# Reading a nanobody interface with a glutaredoxin domain

The nanobody covers a surface of helices and loops on a glutaredoxin domain-containing protein from Paenibacillaceae. A helix presents aromatic and charged side chains, while neighboring loops offer nonpolar groups and exposed backbone.

Target sequence: MSEINQKEPIQIYTIPTCSDCHFAKRYFNEQQIPFIEYNCEEDMKYAKEVLEMTGKQIVPTIVIQDKVFVGFAENLNEISKLLQ

Starting nanobody: EVQLVESGGRLVRTGGSLRLSCAASGRTSSIKEMGWFRQAPGKEREVVAAIYWDNGFTWHADFVKGRFTISRDNAKNTVYLQMNSLKPEDTAVYYCAALDSPYSFDDEDRYWGQGTQVTVSS

In silico complex, binder last:
Amino acid sequence: MSEINQKEPIQIYTIPTCSDCHFAKRYFNEQQIPFIEYNCEEDMKYAKEVLEMTGKQIVPTIVIQDKVFVGFAENLNEISKLLQ
Amino acid sequence: EVQLVESGGRLVRTGGSLRLSCAASGRTSSIKEMGWFRQAPGKEREVVAAIYWDNGFTWHADFVKGRFTISRDNAKNTVYLQMNSLKPEDTAVYYCAALDSPYSFDDEDRYWGQGTQVTVSS
């Protein structure tokens, strides 16, 4: 993690049965990186936000600064570089 | 086009161990992730553990972390769930699942086995 941006927490869009979502949250928790979770099953507006951002109904969708990642495990190398 | 067959579920005592197996067949080259889910009577199905095909990363739910371990045998397209220190709360039907696309809100792209019963007695 080459820089800490305390004013821009990571946003993660999830559903409870998504294993990749759980993987992402554990990774951020273990790195002590704060994030805001939007549970798409609890409020459909979050699912709409994902569709508007990406054109896809895929979780996890992870917003880091101005970058949007569709999926966590597939993007782990890029995400880790961005945060380290 | 992916078929999954679970095996290994049985009755065991509290504190016991059990190993579940899931053999994948069919169009297995498209698999991105395999995992284990469980469903106890009257509860929703929940994710237990997952393994990613391309990079081998694993994930385990907090309620089983340290007790259960997912692994794979690349030569046989088989995943395992080693279950140690079993508790009555682990009693459930365990399902193997495979995903051949990015995870979506819609489970249509996920393949499911028929399930294997695990019962943990006190």
């Amino acid at each position: 993690m080459s820089e800490i941006n305390q004013k821009e927490p990571i946003q993660i869009y999830t559903i409870p049965t998504c294993s990749d979502c759980h993987f992402a949250k554990r990774y951020f928790n273990e790195q002590q990186i704060p994030f805001i979770e939007y549970n798409c099953e609890e409020d459909m507006k979050y699912a709409k936000e994902v569709l508007e951002m990406t054109g896809k109904q895929i979780v996890p969708t992870i917003v880091i600064q101005d970058k949007v990642f569709v999926g966590f495990a597939e993007n782990l190398n890029e995400i880790s570089k961005l945060l380290q | 086009e992916v078929q999954l067959v679970e095996s290994g579920g049985r009755l065991v005592r509290t504190g016991g161990s059990l190993r579940l197996s899931c053999a994948a067949s069919g169009r297995t080259s498209s698999i991105k992730e395999m995992g284990w889910f469980r469903q106890a009577p009257g509860k929703e199905r929940e994710v237990v553990a997952a393994i990613y095909w391309d990079n081998g990363f694993t994930w385990h739910a907090d309620f089983v972390k340290g007790r259960f371990t997912i692994s794979r045998d690349n030569a046989k397209n088989t995943v395992y769930l080693q279950m140690n220190s079993l508790k009555p709360e682990d009693t459930a039907v365990y399902y193997c699942a495979a995903l051949d696309s990015p995870y979506s809100f819609d489970d249509e792209d996920r393949y499911w086995g028929q399930g294997t019963q695990v019962t943990v007695s006190s």

All structures and binding outcomes here are computed, with no experiment behind them. Residues are numbered sequentially along each chain, not by an antibody scheme.

## K32Y and Y103L

What happens when CDR1 gains a tyrosine and CDR3 trades one for leucine?

Result: Computed binding goes up, and this mutant becomes the running best. Binder K32 has no steady partner, whereas Y32 hydrogen-bonds to target E74. Binder L103 keeps the tyrosine's packing against target C18 and V59 and its backbone hydrogen bond with V59, and adds target I15. Either change, or both, could be responsible.

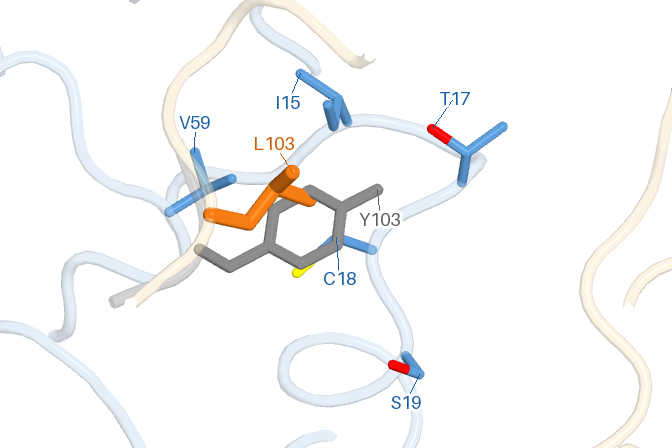
Y103L near target I15, C18 and V59, with the old side chain gray, the new one orange and target residues blue. The close-ups each come from a single predicted structure, whose polar contacts are dashed; the text goes by what most predictions agree on, which may be fewer bonds.

## L103Y

What if position 103 alone returns to tyrosine?

Result: The calculation strongly disfavors it, so L103 stays. The mutant cannot be placed reliably, but branched leucine probably fits among target I15, C18 and V59 better than a bulky ring.

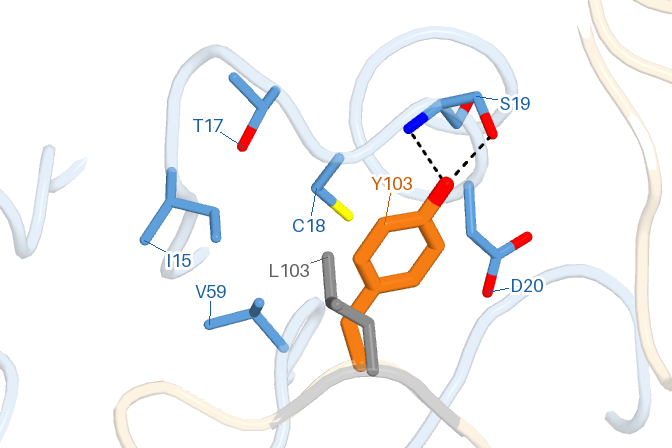
L103Y beside target I15, C18 and V59.

## Y32N and T58L

How does asparagine in CDR1 fare alongside leucine in CDR2?

Result: The pair is predicted to bind far worse and is dropped. In the running best, Y32 hydrogen-bonds to target E74 and T58 only grazes target F23. With no trustworthy structure and both changes made together, the cause remains open.

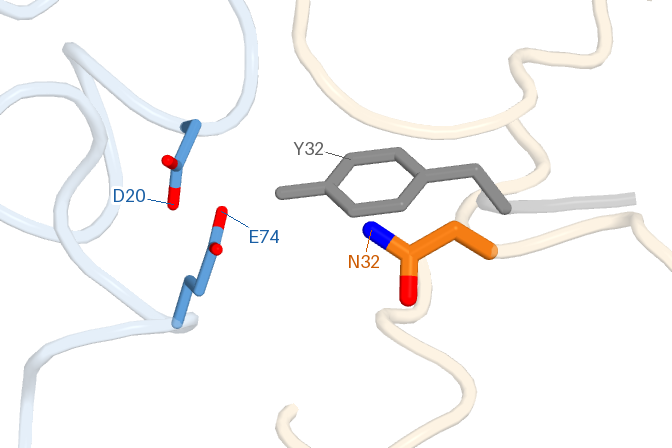
Y32N with target D20 and E74.

## S104G

What follows from removing the side chain of this CDR3 serine?

Result: Computed binding goes down, and serine stays. It only brushes target I15, Q57, I58 and V59, and the mutant's placement is uncertain, so contacts explain little. Glycine may make the loop too flexible.

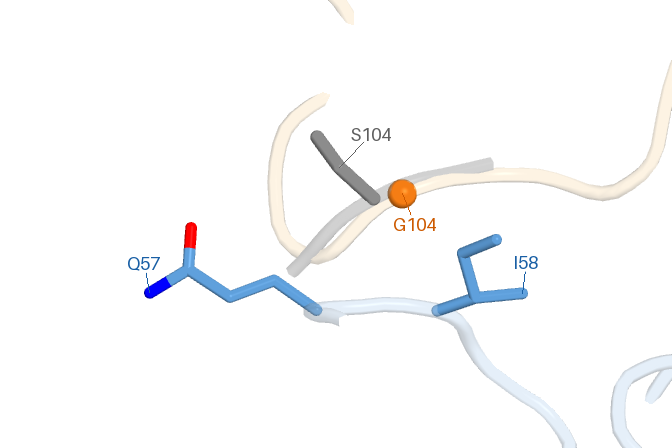
S104G next to target Q57 and I58.

## E33L

How does leucine compare with glutamate at this CDR1 position?

Result: Leucine is heavily disfavored by the calculation and is not kept. Binder E33 hydrogen-bonds to target S19, which a leucine side chain cannot do. That loss is a plausible cause, though no dependable model of the mutant confirms it.

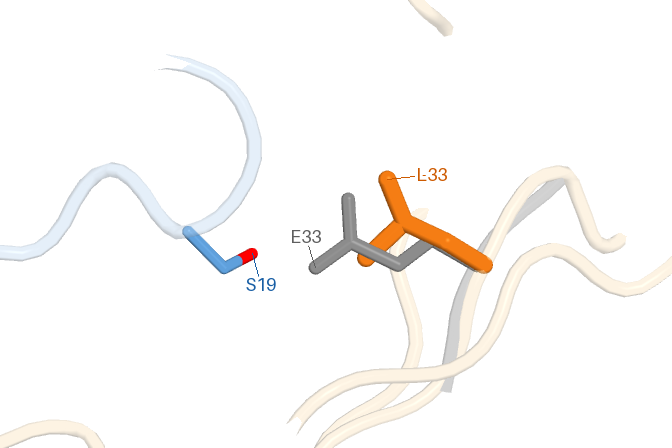
E33L laid onto the earlier design's pose, near target S19.

## F57V

What does a small branched side chain do in place of this CDR2 ring?

Result: The mutant is predicted to bind worse, leaving F57 in place. Phenylalanine rests against target F23 and L76, while valine reaches only F23 and may be too short to cover the patch well.

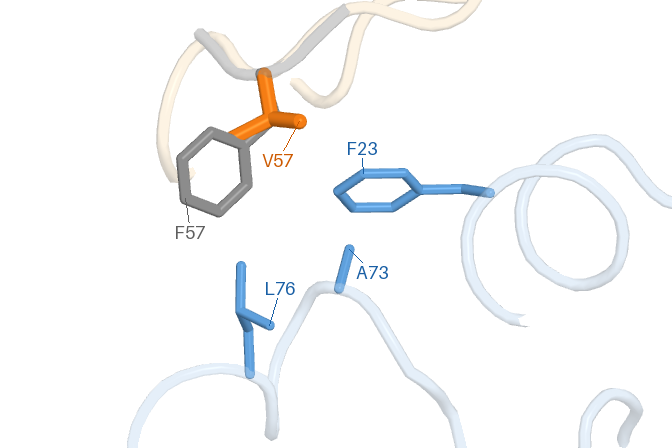
F57V with target F23, A73 and L76.

## P102I

What if a CDR3 proline becomes isoleucine?

Result: The calculation disfavors the change, and proline remains. Binder P102 lies against target I58, while the mutant has no settled placement. Both side chains are nonpolar, so proline's restraint on the backbone may be what matters.

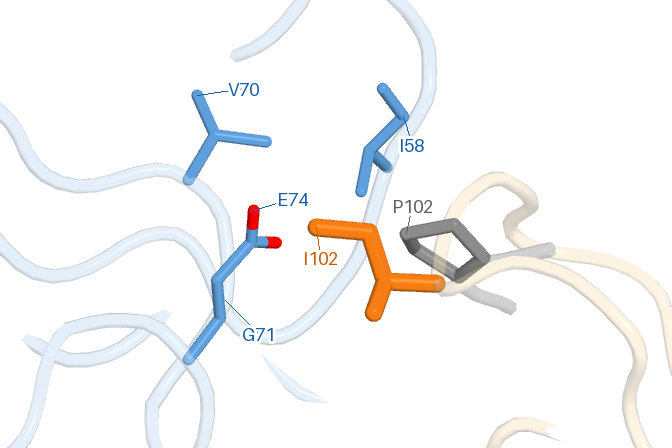
P102I among target I58, V70, G71 and E74.

## Y52F

What is the effect of removing the hydroxyl from this CDR2 tyrosine?

Result: Computed binding goes up sharply, and F52 joins the running best. Binder Y52 hydrogen-bonds to the side chain and backbone of target D20 and packs against D20, F23 and A73. Phenylalanine gives up those bonds, keeps the packing and adds target S19. Elsewhere, binder Y32 gains packing against target E74, and binder W59 loses it against target S19.

A hydroxyl must shed water to enter an interface, and here its hydrogen bonds may not repay that cost.

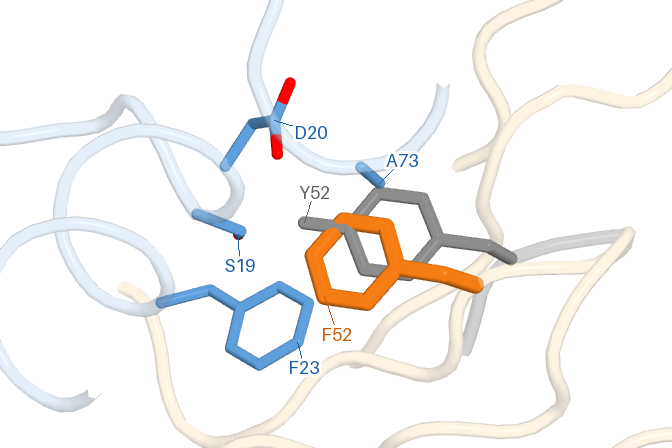
Y52F against target S19, D20, F23 and A73.

## F52Y and R110H

What if that hydroxyl returns while a CDR3 arginine becomes histidine?

Result: This mutant is predicted to bind much worse, and neither change is kept. Binder Y52 regains a hydrogen bond to target D20 but loses target S19. Binder R110 hydrogen-bonds to the backbone of target T17, which the shorter histidine hardly reaches. New packing of framework V47 against target S19 and H22 does not compensate. The previous mutant implicates the hydroxyl, but histidine's share is unknown.

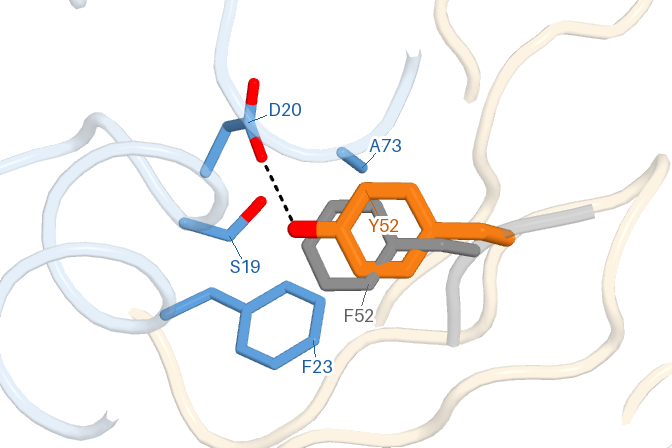
F52Y with target S19, D20, F23 and A73.

## A50Q

How does a longer, polar side chain fare at this CDR2 alanine?

Result: Computed binding goes down steeply, so A50 stays. Alanine makes only glancing contact with target S19. Glutamine may crowd the site, although the mutant's structure is too uncertain to show this.

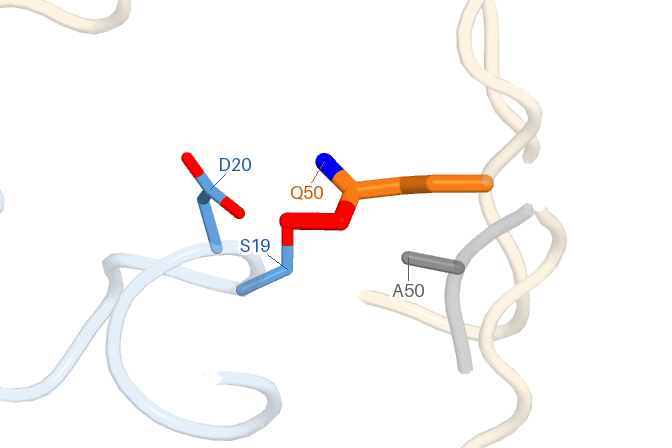
A50Q near target S19 and D20.

## Y32N

What does asparagine at position 32 do on its own?

Result: It is strongly disfavored by the calculation, and tyrosine is retained. In the running best, Y32 hydrogen-bonds to target D20 and the backbone of A73, and packs against both and E74. Asparagine holds no steady contact, suggesting that the ring's reach and breadth matter.

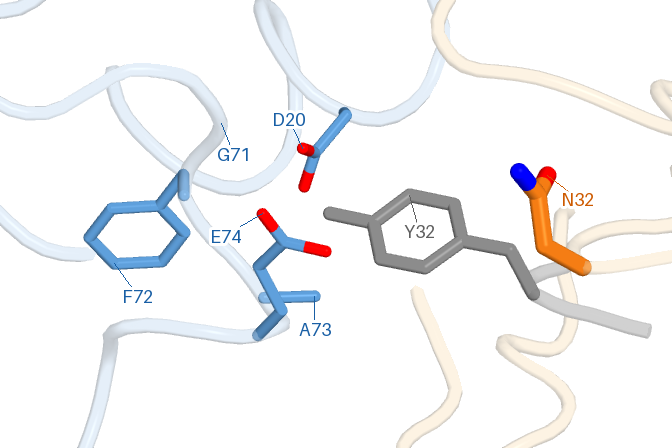
Y32N beside target D20, A73 and E74.

## F52M and R110L

What happens with methionine in CDR2 and leucine in CDR3?

Result: The pair is predicted to bind far worse and is set aside. It replaces the ring lying on target S19, D20, F23 and A73, and the arginine bonded to target T17. No reliable complex emerges, and neither change can be singled out.

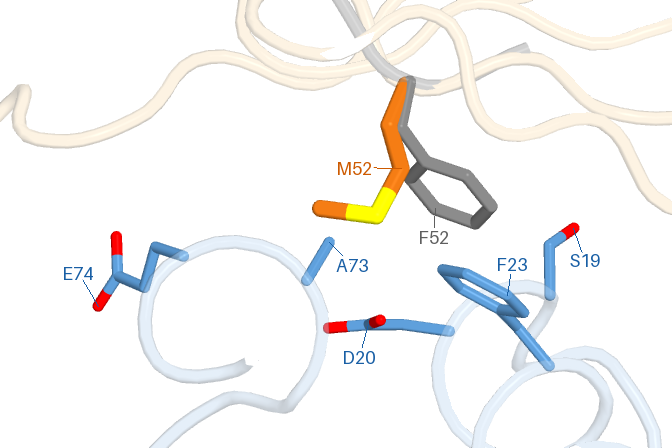
F52M laid onto the earlier design's pose, near target S19, D20, F23 and A73.

## A50K

How does a positive charge fare at position 50?

Result: The calculation strongly disfavors lysine, and alanine again stays. Alanine just touches target S19, and the mutant cannot be positioned with confidence. Together with glutamine, this suggests there is little room for a long side chain.

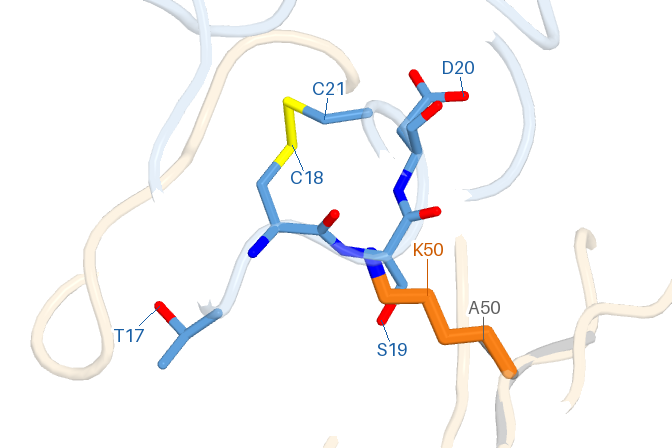
A50K laid onto the earlier design's pose, near target C18, S19 and D20.

## P102S

What if the CDR3 proline becomes a small polar residue?

Result: Computed binding goes down by a wide margin, so P102 is kept. Proline now sits against target G71 and E74, whereas serine lies against target I58. As with isoleucine, losing the ring may alter the loop's shape.

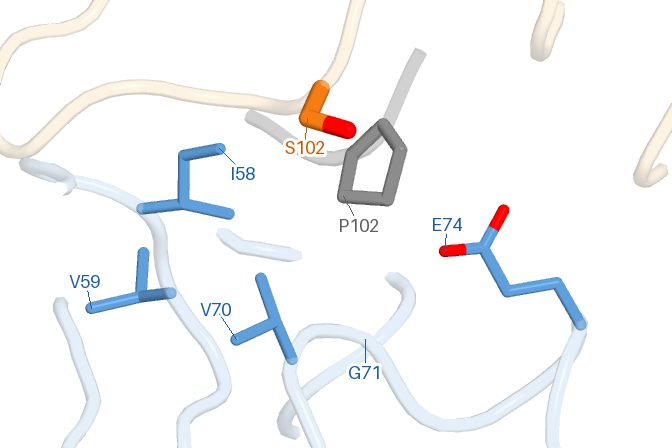
P102S among target I58, G71 and E74.

## F57L

How does leucine compare with phenylalanine at position 57?

Result: Leucine is favored by the calculation and enters the running best. Like valine, it keeps target F23 and loses target L76, so contacts alone do not explain their opposite outcomes. Leucine's extra length over valine may fit F23 better, though the two are tested in different backgrounds.

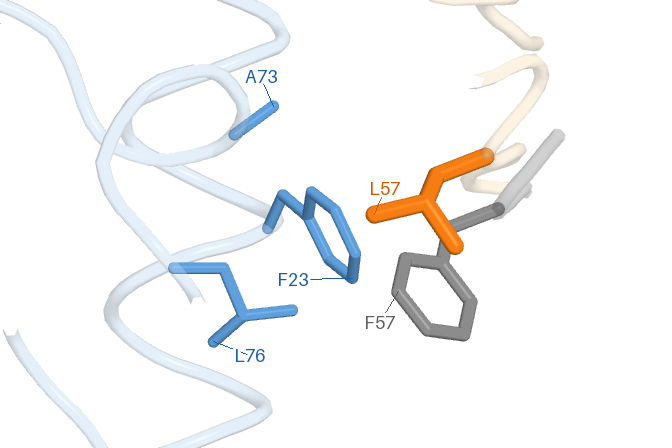
F57L with target F23, A73 and L76.

## D54S

What follows when a CDR2 aspartate becomes serine?

Result: The mutant is predicted to bind better and becomes the running best. Binder D54 has no stable contact, while S54 packs against target E74 and hydrogen-bonds to its backbone. Binder P102 also gains packing against target V70. Removing a negative charge probably eases the approach to the acidic E74.

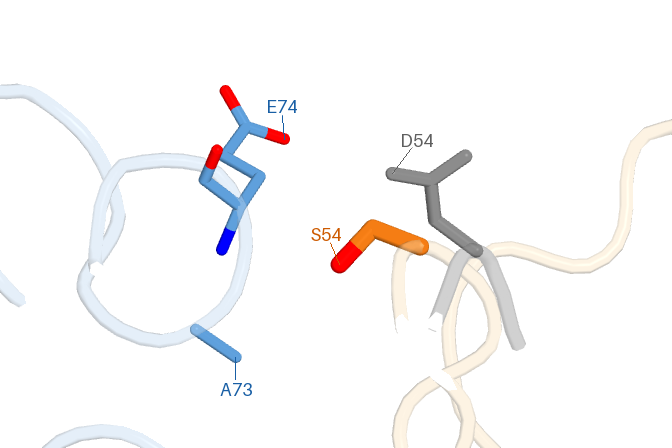
D54S beside target A73 and E74.

## S104G with F52, S54 and L57

How does glycine at position 104 fare now that CDR2 has changed?

Result: Computed binding again goes down, and S104 stays. Serine skims target I15, Q57 and I58, and glycine skims I15, Q57 and V59. Farther away, binder Y32 loses packing against target E74, as does binder P102 against target V70. A looser CDR3 may shift how the nanobody sits.

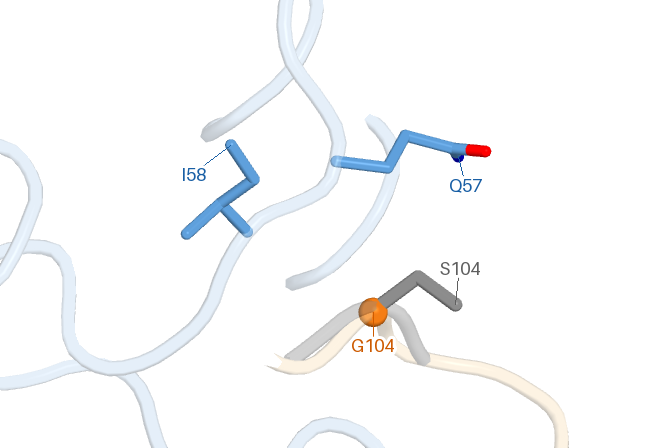
S104G near target Q57 and I58.

## The overall best

The best design carries K32Y, Y52F, D54S, F57L and Y103L. It is predicted to bind far better than the start, and its interface is modelled with confidence.

Final nanobody: EVQLVESGGRLVRTGGSLRLSCAASGRTSSIYEMGWFRQAPGKEREVVAAIFWSNGLTWHADFVKGRFTISRDNAKNTVYLQMNSLKPEDTAVYYCAALDSPLSFDDEDRYWGQGTQVTVSS

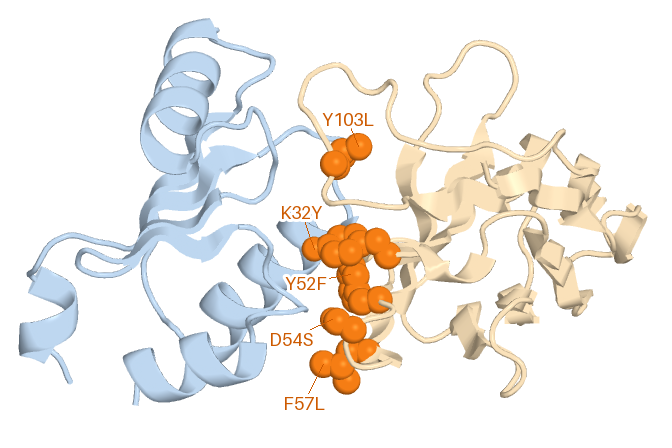
The final complex, with the target pale blue, the binder pale orange and side chains that differ from the start as orange spheres.

## What this target wants

Along the target helix, the predictions favor nonpolar packing around F23, supplied by binder F52, L57 and W59, with binder E33 hydrogen-bonding to target S19. Framework D62 and K65 form salt bridges with target R26 and E30 respectively, though no mutant tests them. Near target E74, the predictions favor neutral hydrogen-bonding side chains: tyrosine at binder position 32 and serine at 54.

In CDR3, they favor leucine at 103 against target I15, C18 and V59, flanked by P102 and S104, which probably hold the loop's shape. Binder F105 packs broadly and pairs with the backbone of target Q57, and binder R110 reaches the backbone of target T17, but neither is tested alone.

The predictions argue against long side chains at binder position 50, tyrosine at 52 or 103, asparagine at 32, leucine at 33, valine at 57, glycine at 104 and giving up proline at 102.